# Editing a minibinder against ribonuclease H

The target is ribonuclease H from Halobacteroidaceae.

Target sequence: MELNIYTDGASRGNPGPGGIGVLIKDGSNNIKEELADYIGEATNNEAEYQAIIAGLKKARELNSESISLFSDSQLVIKQLTGEYRVRSEKLKPYYLEIKELLQDLPDCDFQHIPREENHKADELANLGIDQFQQSRVDSIGDVEQLVAELDEETAEFETSADIESVIDSICDKLNQDEGDSEECLKSGIIYGLLLADKINK

Starting binder: MSIEEILDKLGDAMIQTYLYMEEEGELTKEVIEKFEKGFEELMEVKATMDKEGIRKLIEESEEFAKKHKDYAPELLDVLEELKKAL

Predicted starting complex, target first:
């Protein structure tokens, strides 16, 4: 099966919240996959590389016979085609991971395309960030609701050990819903600060 | 590798540093002007092969690369090769 893979990375800062978008089509232009993921703190260059890694991993899962990969990053395409060397300590691990993936894949042709021709991958990359950020907003709302429910109960809390126990319970609930320990930790810290503020009033 | 070939690699490394910084939004007006001047000097030394011009280009490029070291590892590598070839 021929695969045409469109990738894009996005970051909201340098570094900042990063996302990846991957669109995979077969040789008949049928959509095989759409991926939108949050990748944590990243630079734009790191996000571009991670999008390509995700696309190639998916191509391996699909047992492709030939791959054409399209990116609007001139830099990354020139690095992958061998026109540019990669010495950057931040990017070299991603570059080497792609080289290893290529050993298990059919011939892959890397091509640069104008940004105007990569709209769907760009949309998916931003969707990955937006979905994560919406999940954080929902989690903060859940924490605020829990704090409101606990406000009637915190009059019984007399030690910092009581506060820590409540933080652990919130992290457990958020881990069940989010599956992301970093998000759980951030939400637990926010809740701890809100609770401390209420106690100190 | 000849000095001419290393000067071609220097041009590629300068473009690569520019693209790194462009992608990350780090191209201030001052940085762009330094790249423009650097490319003009590179073209001049490639045309003349003047060794004092090449030494000046190396010194200025190293100063820039060290100031922006997160974006210039390839540039620093090629500058070291050029210094050894002189």
């Amino acid at each position: 099966m021929e695969l045409n893979i469109y990738t894009d990375g996005a970051s909201r800062g340098n570094p900042g919240p990063g996302g990846i978008g991957v669109l995979i089509k077969d040789g008949s232009n049928n959509i095989k996959e759409e991926l939108a993921d949050y990748i944590g703190e990243a630079t734009n260059n790191e996000a571009e590389y991670q999008a390509i890694i995700a696309g190639l991993k998916k191509a391996r899962e699909l047992n492709s016979e030939s791959i054409s990969l399209f990116s609007d990053s001139q830099l990354v395409i020139k690095q992958l085609t061998g026109e540019y060397r990669v010495r950057s300590e931040k990017l070299k691990p991603y570059y080497l991971e792609i080289k290893e993936l290529l050993q298990d894949l059919p011939d892959c042709d890397f091509q640069h395309i104008p940004r105007e021709e990569n709209h769907k991958a760009d949309e998916l990359a931003n969707l990955g960030i937006d979905q994560f950020q919406q999940s954080r907003v929902d989690s903060i709302g859940d924490v605020e609701q829990l704090v409101a429910e606990l406000d009637e109960e915190t009059a019984e809390f007399e030690t910092s050990a009581d506060i820590e126990s409540v933080i652990d319970s919130i992290c457990d609930k958020l881990n069940q819903d989010e599956g992301d320990s970093e998000e759980c930790l951030k939400s637990g810290i926010i809740y701890g600060l809100l609770l401390a503020d209420k106690i100190n009033k | 590798m000849s000095i001419e070939e290393i000067l071609d690699k220097l041009g590629d490394a300068m473009i690569q540093t520019y693209l790194y910084m462009e992608e990350e939004g780090e191209l201030t007006k001052e940085v762009i002007e330094k790249f423009e001047k650097g490319f003009e000097e590179l073209m001049e030394v490639k045309a003349t092969m003047d060794k004092e011009g090449i030494r000046k280009l190396i010194e200025e490029s190293e100063e820039f690369a060290k100031k922006h070291k997160d974006y210039a590892p390839e540039l620093l590598d090629v500058l070291e090769e050029l210094k050894k070839a002189l």

Every structure and binding outcome described here comes from computation, not from experiment.

## The binder's first helix and the target's asparagines

The first design changes binder E to G at position 24. E24 rests against target N14, T43 and N44, hydrogen bonding to T43, N45 and the backbone of N44 and N45. The design ranks lower than the start, which remains the current lead. No reliable binding pose emerges, probably because glycine has no side chain to make those bonds.

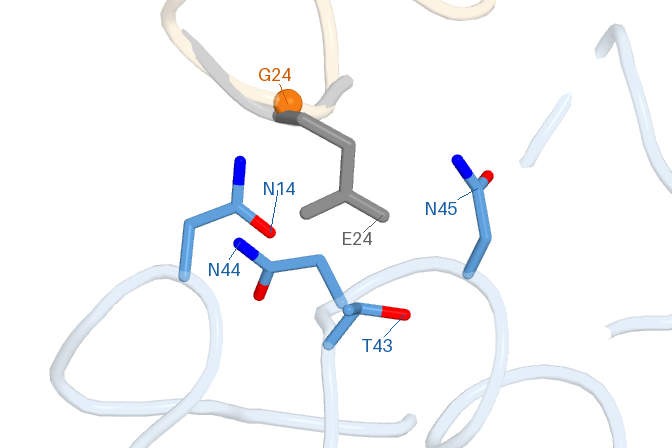
E to G at position 24 is overlaid on the earlier pose, with the old side chain gray, the new residue orange, and target N14, T43, N44 and N45 blue. The close-ups each come from a single predicted structure, whose polar contacts are dashed; the text goes by what most predictions agree on, which may be fewer bonds.

The next design changes Q to L at position 16 and E to D at position 81. Q16 touches target Y84 and hydrogen bonds to the backbone of target R85, while E81 forms a salt bridge with that arginine. Together the edits are predicted to weaken binding. The pose is uncertain; leucine's inability to hydrogen bond or aspartate's shorter reach could be responsible.

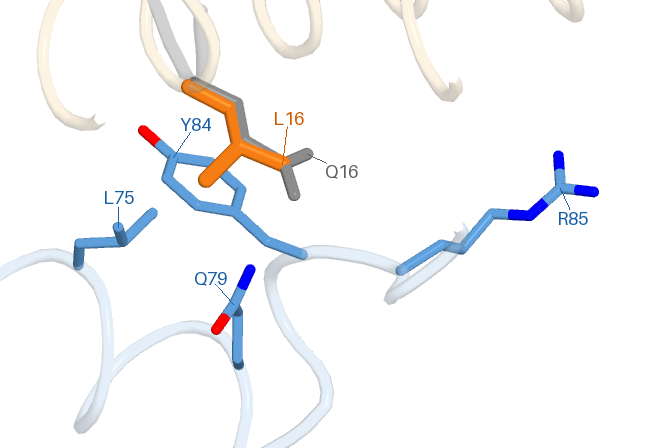
Q to L at position 16 is overlaid on the earlier pose near target L75, Q79, Y84 and R85.

Another design changes E to R at position 23 and E to K at position 24. E23 touches target N45 and lies near the like-charged target E48, while E24 holds the asparagine site. The pair is computed to be unfavorable. The binder cannot be placed confidently, perhaps because positive side chains cannot accept hydrogen bonds from the target's backbone amides.

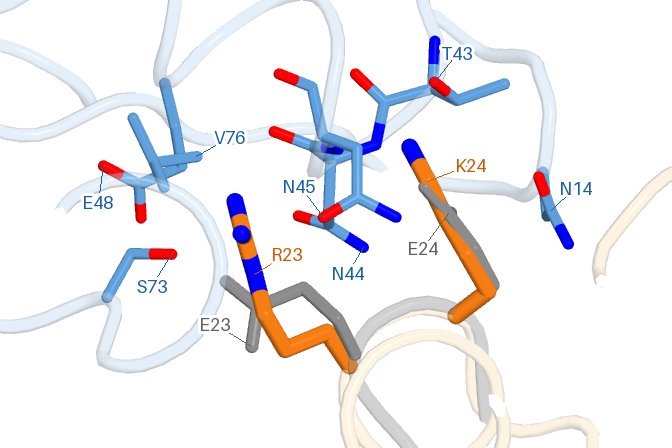
E to R at position 23 and E to K at position 24 are overlaid on the earlier pose near target N44, N45 and E48.

## Helices 1 and 4 across the target surface

In the binder's fourth helix, a design changes D to Y at position 77. D77 forms salt bridges with target R85 and R87. The edit is predicted to strengthen binding and enters the current lead. Y77 lies against R87, and an aromatic ring plausibly suits arginine's flat face. Other shifts may contribute: binder E74 gains a salt bridge with R87, binder Y20 bonds to target S88, and binder K9 no longer sits near R85.

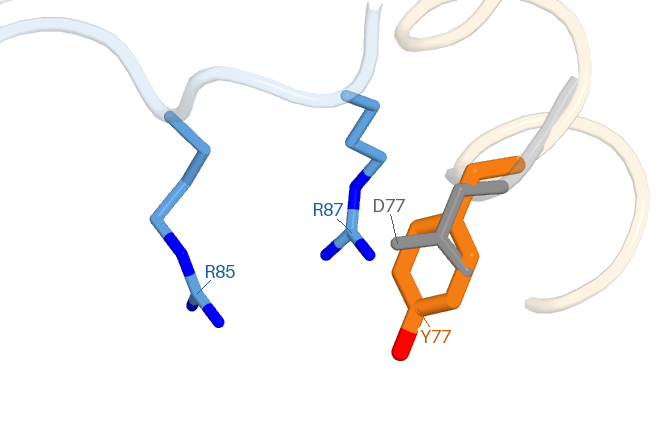
D to Y at position 77 is shown with target R85 and R87.

Back in helix 1, a design changes E to S at position 23 and E to L at position 24. E23 now hydrogen bonds to target S73 and the backbone of Q74 and L75, and E24 to target T43 and N45. This design ranks far lower. It has no dependable pose, likely because leucine puts hydrocarbon where polar groups need partners.

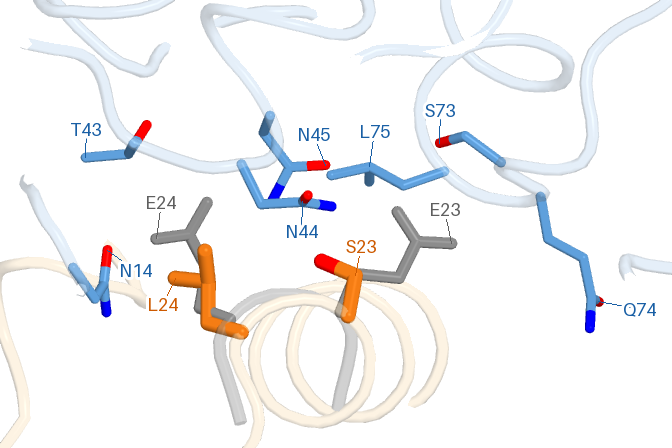
E to S at position 23 and E to L at position 24 are overlaid on the earlier pose near target T43, N45 and S73.

Next come I to M at position 15 and L to D at position 19. I15 only grazes target Y84, while L19 contacts target Q74 and Y84. The combination is computed to be favorable and becomes the current lead. M15 still makes little contact, but D19 touches target L75, hydrogen bonds to Y84 and forms a salt bridge with target K78. These polar contacts may explain the gain, although neither edit is tested alone.

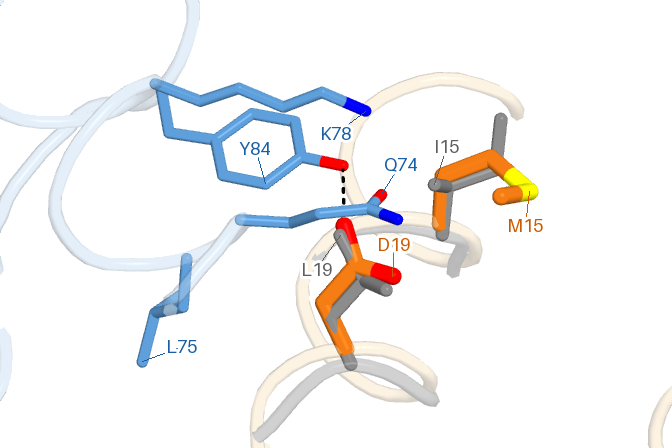
I to M at position 15 and L to D at position 19 are shown with target Q74, L75, K78 and Y84.

A further design changes E to T at position 23 and Y to Q at position 77. E23 bonds to target S73 and the Q74 backbone, and Y77 leans on target R87. The result ranks lower than the current lead. T23 contacts target N44 and N45, and Q77 hydrogen bonds to R87. However, binder E74 loses its salt bridge and binder E24 its bond to the N45 backbone, which may outweigh the new contacts.

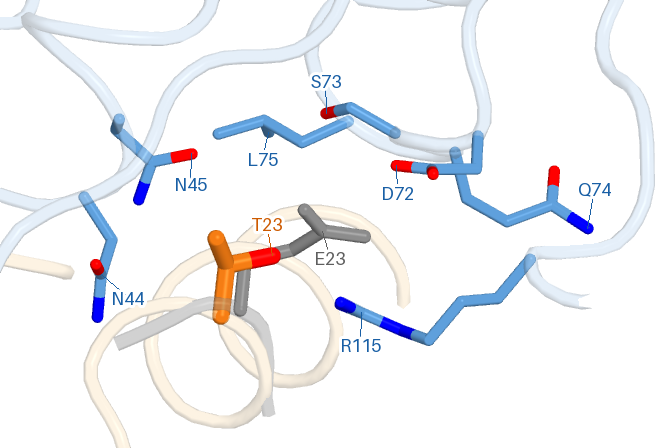
E to T at position 23 is shown with target N44, N45, S73 and Q74.

The following design changes E to R at position 24 and P to K at position 73. E24 occupies the asparagine site, and P73 sits against target R87 and S88. These edits are predicted to weaken binding greatly. No convincing pose is found. Arginine removes a hydrogen bond acceptor and lysine brings positive charge toward R87, so either could be at fault.

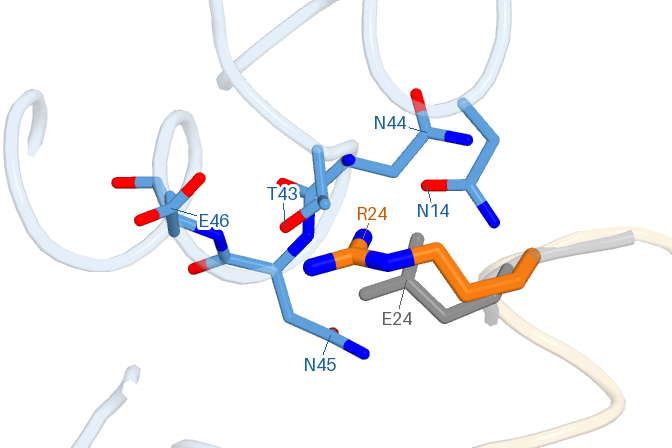
E to R at position 24 is overlaid on the earlier pose near target N14, T43, N44 and N45.

Another design pairs D to E at position 19 with E to Y at position 26. D19 engages target L75, K78 and Y84, whereas E26, in a binder loop, just brushes target N14. The pair is computed to be strongly unfavorable. With the pose unresolved, contacts cannot tell us whether the longer acid or the bulky ring is the problem.

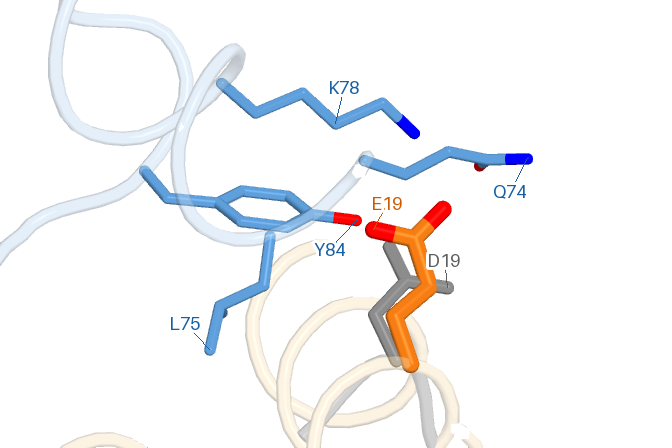
D to E at position 19 is overlaid on the earlier pose near target Q74, L75, K78 and Y84.

Now consider Q to E at position 16 with E to A at position 24. Q16 contacts target L75, Y84 and the R85 backbone, while E24 bonds to target T43, N44 and N45. The design ranks far lower. Its placement is unreliable, plausibly because alanine cannot keep the side-chain bonds of E24 and glutamate lacks glutamine's hydrogen bond donor.

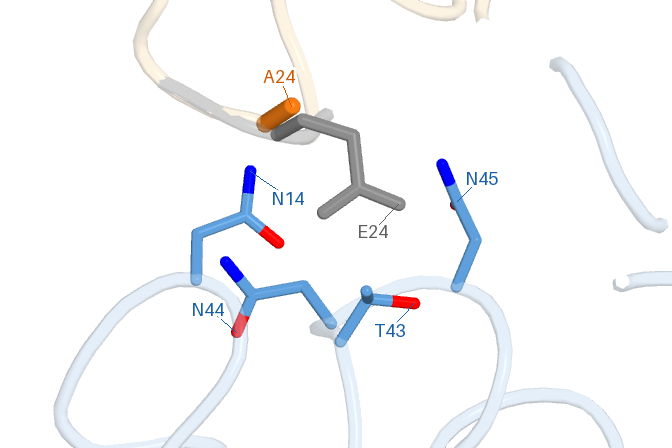
E to A at position 24 is overlaid on the earlier pose near target N14, T43, N44 and N45.

## The target's Y84 loop and the asparagine site

A single edit in helix 1 changes D to I at position 12. D12 makes only glancing contact with target Y84. The design ranks higher and takes over as the current lead. I12 settles against Y84, suggesting that a nonpolar side chain covers this part of the ring better than a carboxylate does.

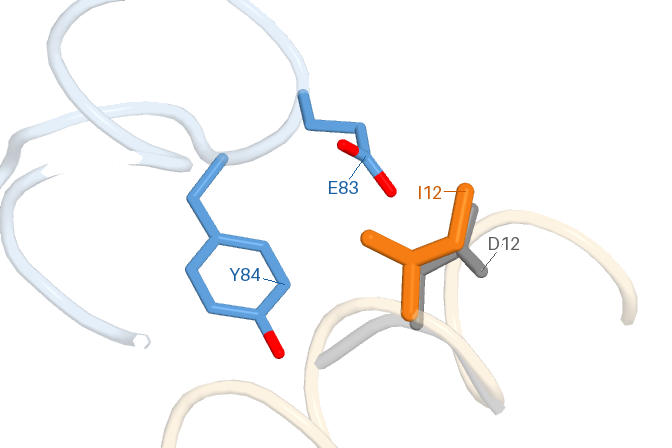
D to I at position 12 is shown with target E83 and Y84.

The next design changes E to N at both positions 23 and 24. E23 bonds to target S73 and Q74, and E24 to target T43, N44 and N45. Binding is predicted to weaken sharply. Both new asparagines hydrogen bond to N45, but position 24 loses its bonds to T43 and the N44 backbone, and binder Q16 loses contact with target L75 and Q79. A neutral amide may be a poor substitute for the charge at position 24.

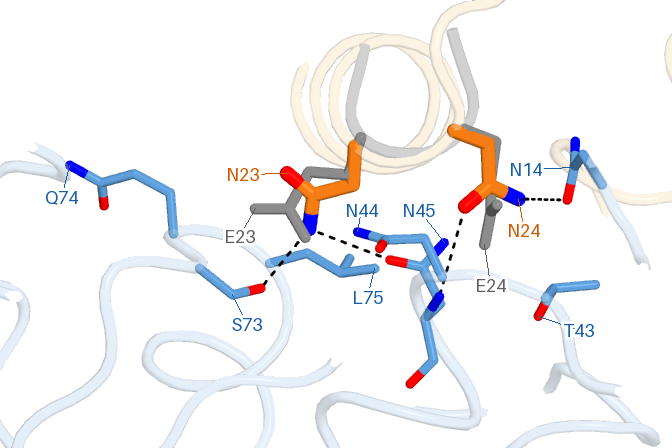
E to N at positions 23 and 24 is shown with target N14, T43, N44, N45 and S73.

From the same glutamates and contacts, another design changes E to S at position 23 and E to D at position 24. This pair is predicted to strengthen binding, and both edits join the current lead. S23 hydrogen bonds to target N44 and N45, while D24 keeps the bonds to their backbone. The likely benefit is retaining a carboxylate here while removing one near target E48. Serine also appeared in the much lower-ranked design with L24, so it is not sufficient regardless of its neighbor.

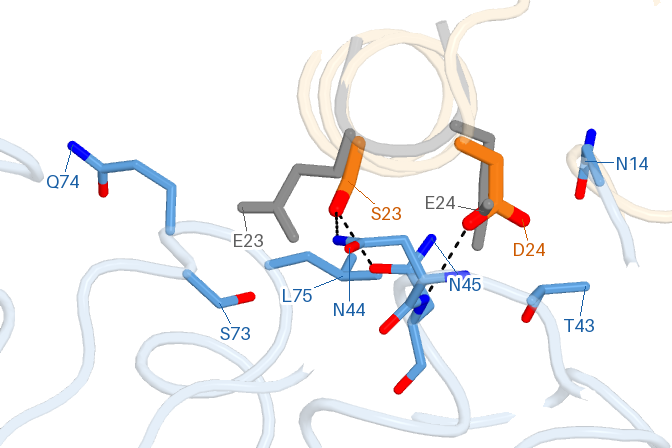
E to S at position 23 and E to D at position 24 are shown with target N14, N44, N45 and S73.

A further design changes I to Y at position 12 and E to W at position 74. I12 touches target Y84, while E74 lies against target R85 and forms a salt bridge with R87. The edits are computed to be highly unfavorable. No trustworthy pose results; tryptophan cannot keep the salt bridge, and either ring might crowd the target loop.

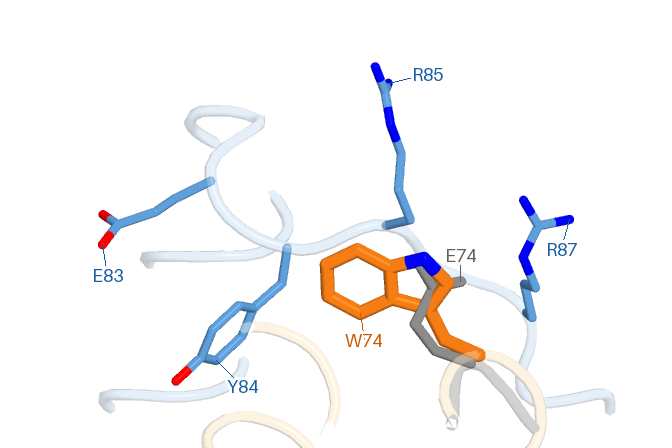
E to W at position 74 is overlaid on the earlier pose near target E83, Y84, R85 and R87.

Another design changes D to G at position 24. D24 contacts target N14 and hydrogen bonds to N45 and the backbone of N44 and N45. It ranks far below the current lead. The binder shifts, G24 scarcely reaches those residues, and binder Q16, Y20 and E26 lose hydrogen bonds. The acid therefore seems to position the binder well beyond its own site.

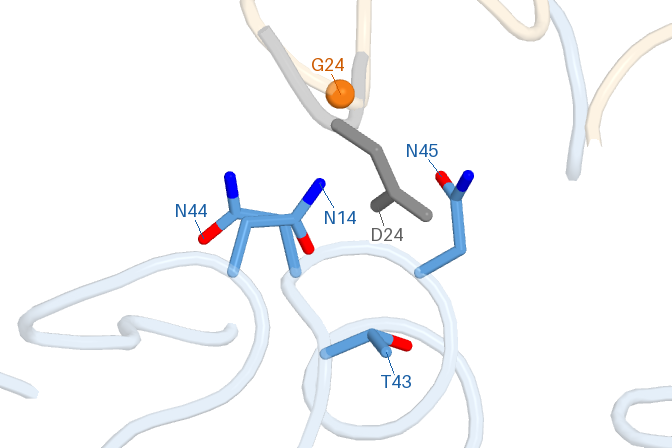
D to G at position 24 is shown with target N14, T43, N44 and N45.

## The whole interface

The best design overall carries I12, M15, D19, S23, D24 and Y77, and ranks far higher than the start, with a confidently predicted interface.

Final binder: MSIEEILDKLGIAMMQTYDYMESDGELTKEVIEKFEKGFEELMEVKATMDKEGIRKLIEESEEFAKKHKDYAPELLYVLEELKKAL

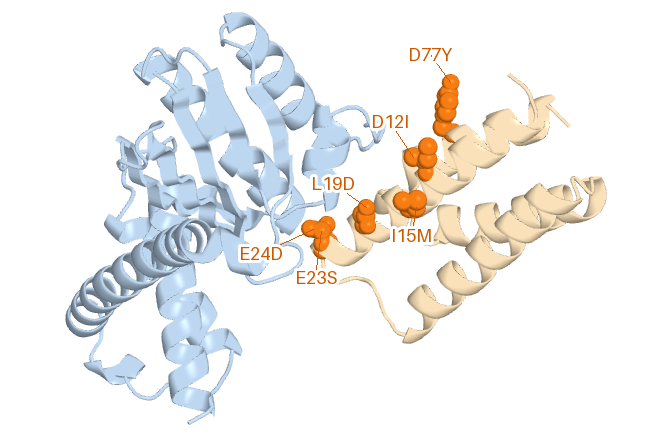
The final complex shows the target in pale blue, the binder in pale orange, and side chains that differ from the start as orange spheres.

The predictions most clearly favor an acid at binder position 24, hydrogen bonding to the backbone of target N44 and N45. Every design without one ranks lower, and the best pairing tried is aspartate with a small, polar serine at position 23.

Around target L75 and Y84, they favor nonpolar isoleucine at binder position 12 and a short acid at 19, introduced alongside methionine at 15. In the final model D19 keeps its hydrogen bond to Y84, though not its salt bridge with target K78. Binder Q16 and Y20 add both packing and hydrogen bonds, although Y20 is never varied.

At target R87, the predictions favor an aromatic ring at binder position 77, with binder P73 and the acidic E74 retained. They argue against glycine and other uncharged or positive residues at position 24. More tentatively, since these edits come only in pairs, they also argue against replacing Q16, lengthening D19, placing lysine at 73, or adding large rings at 12, 26 or 74.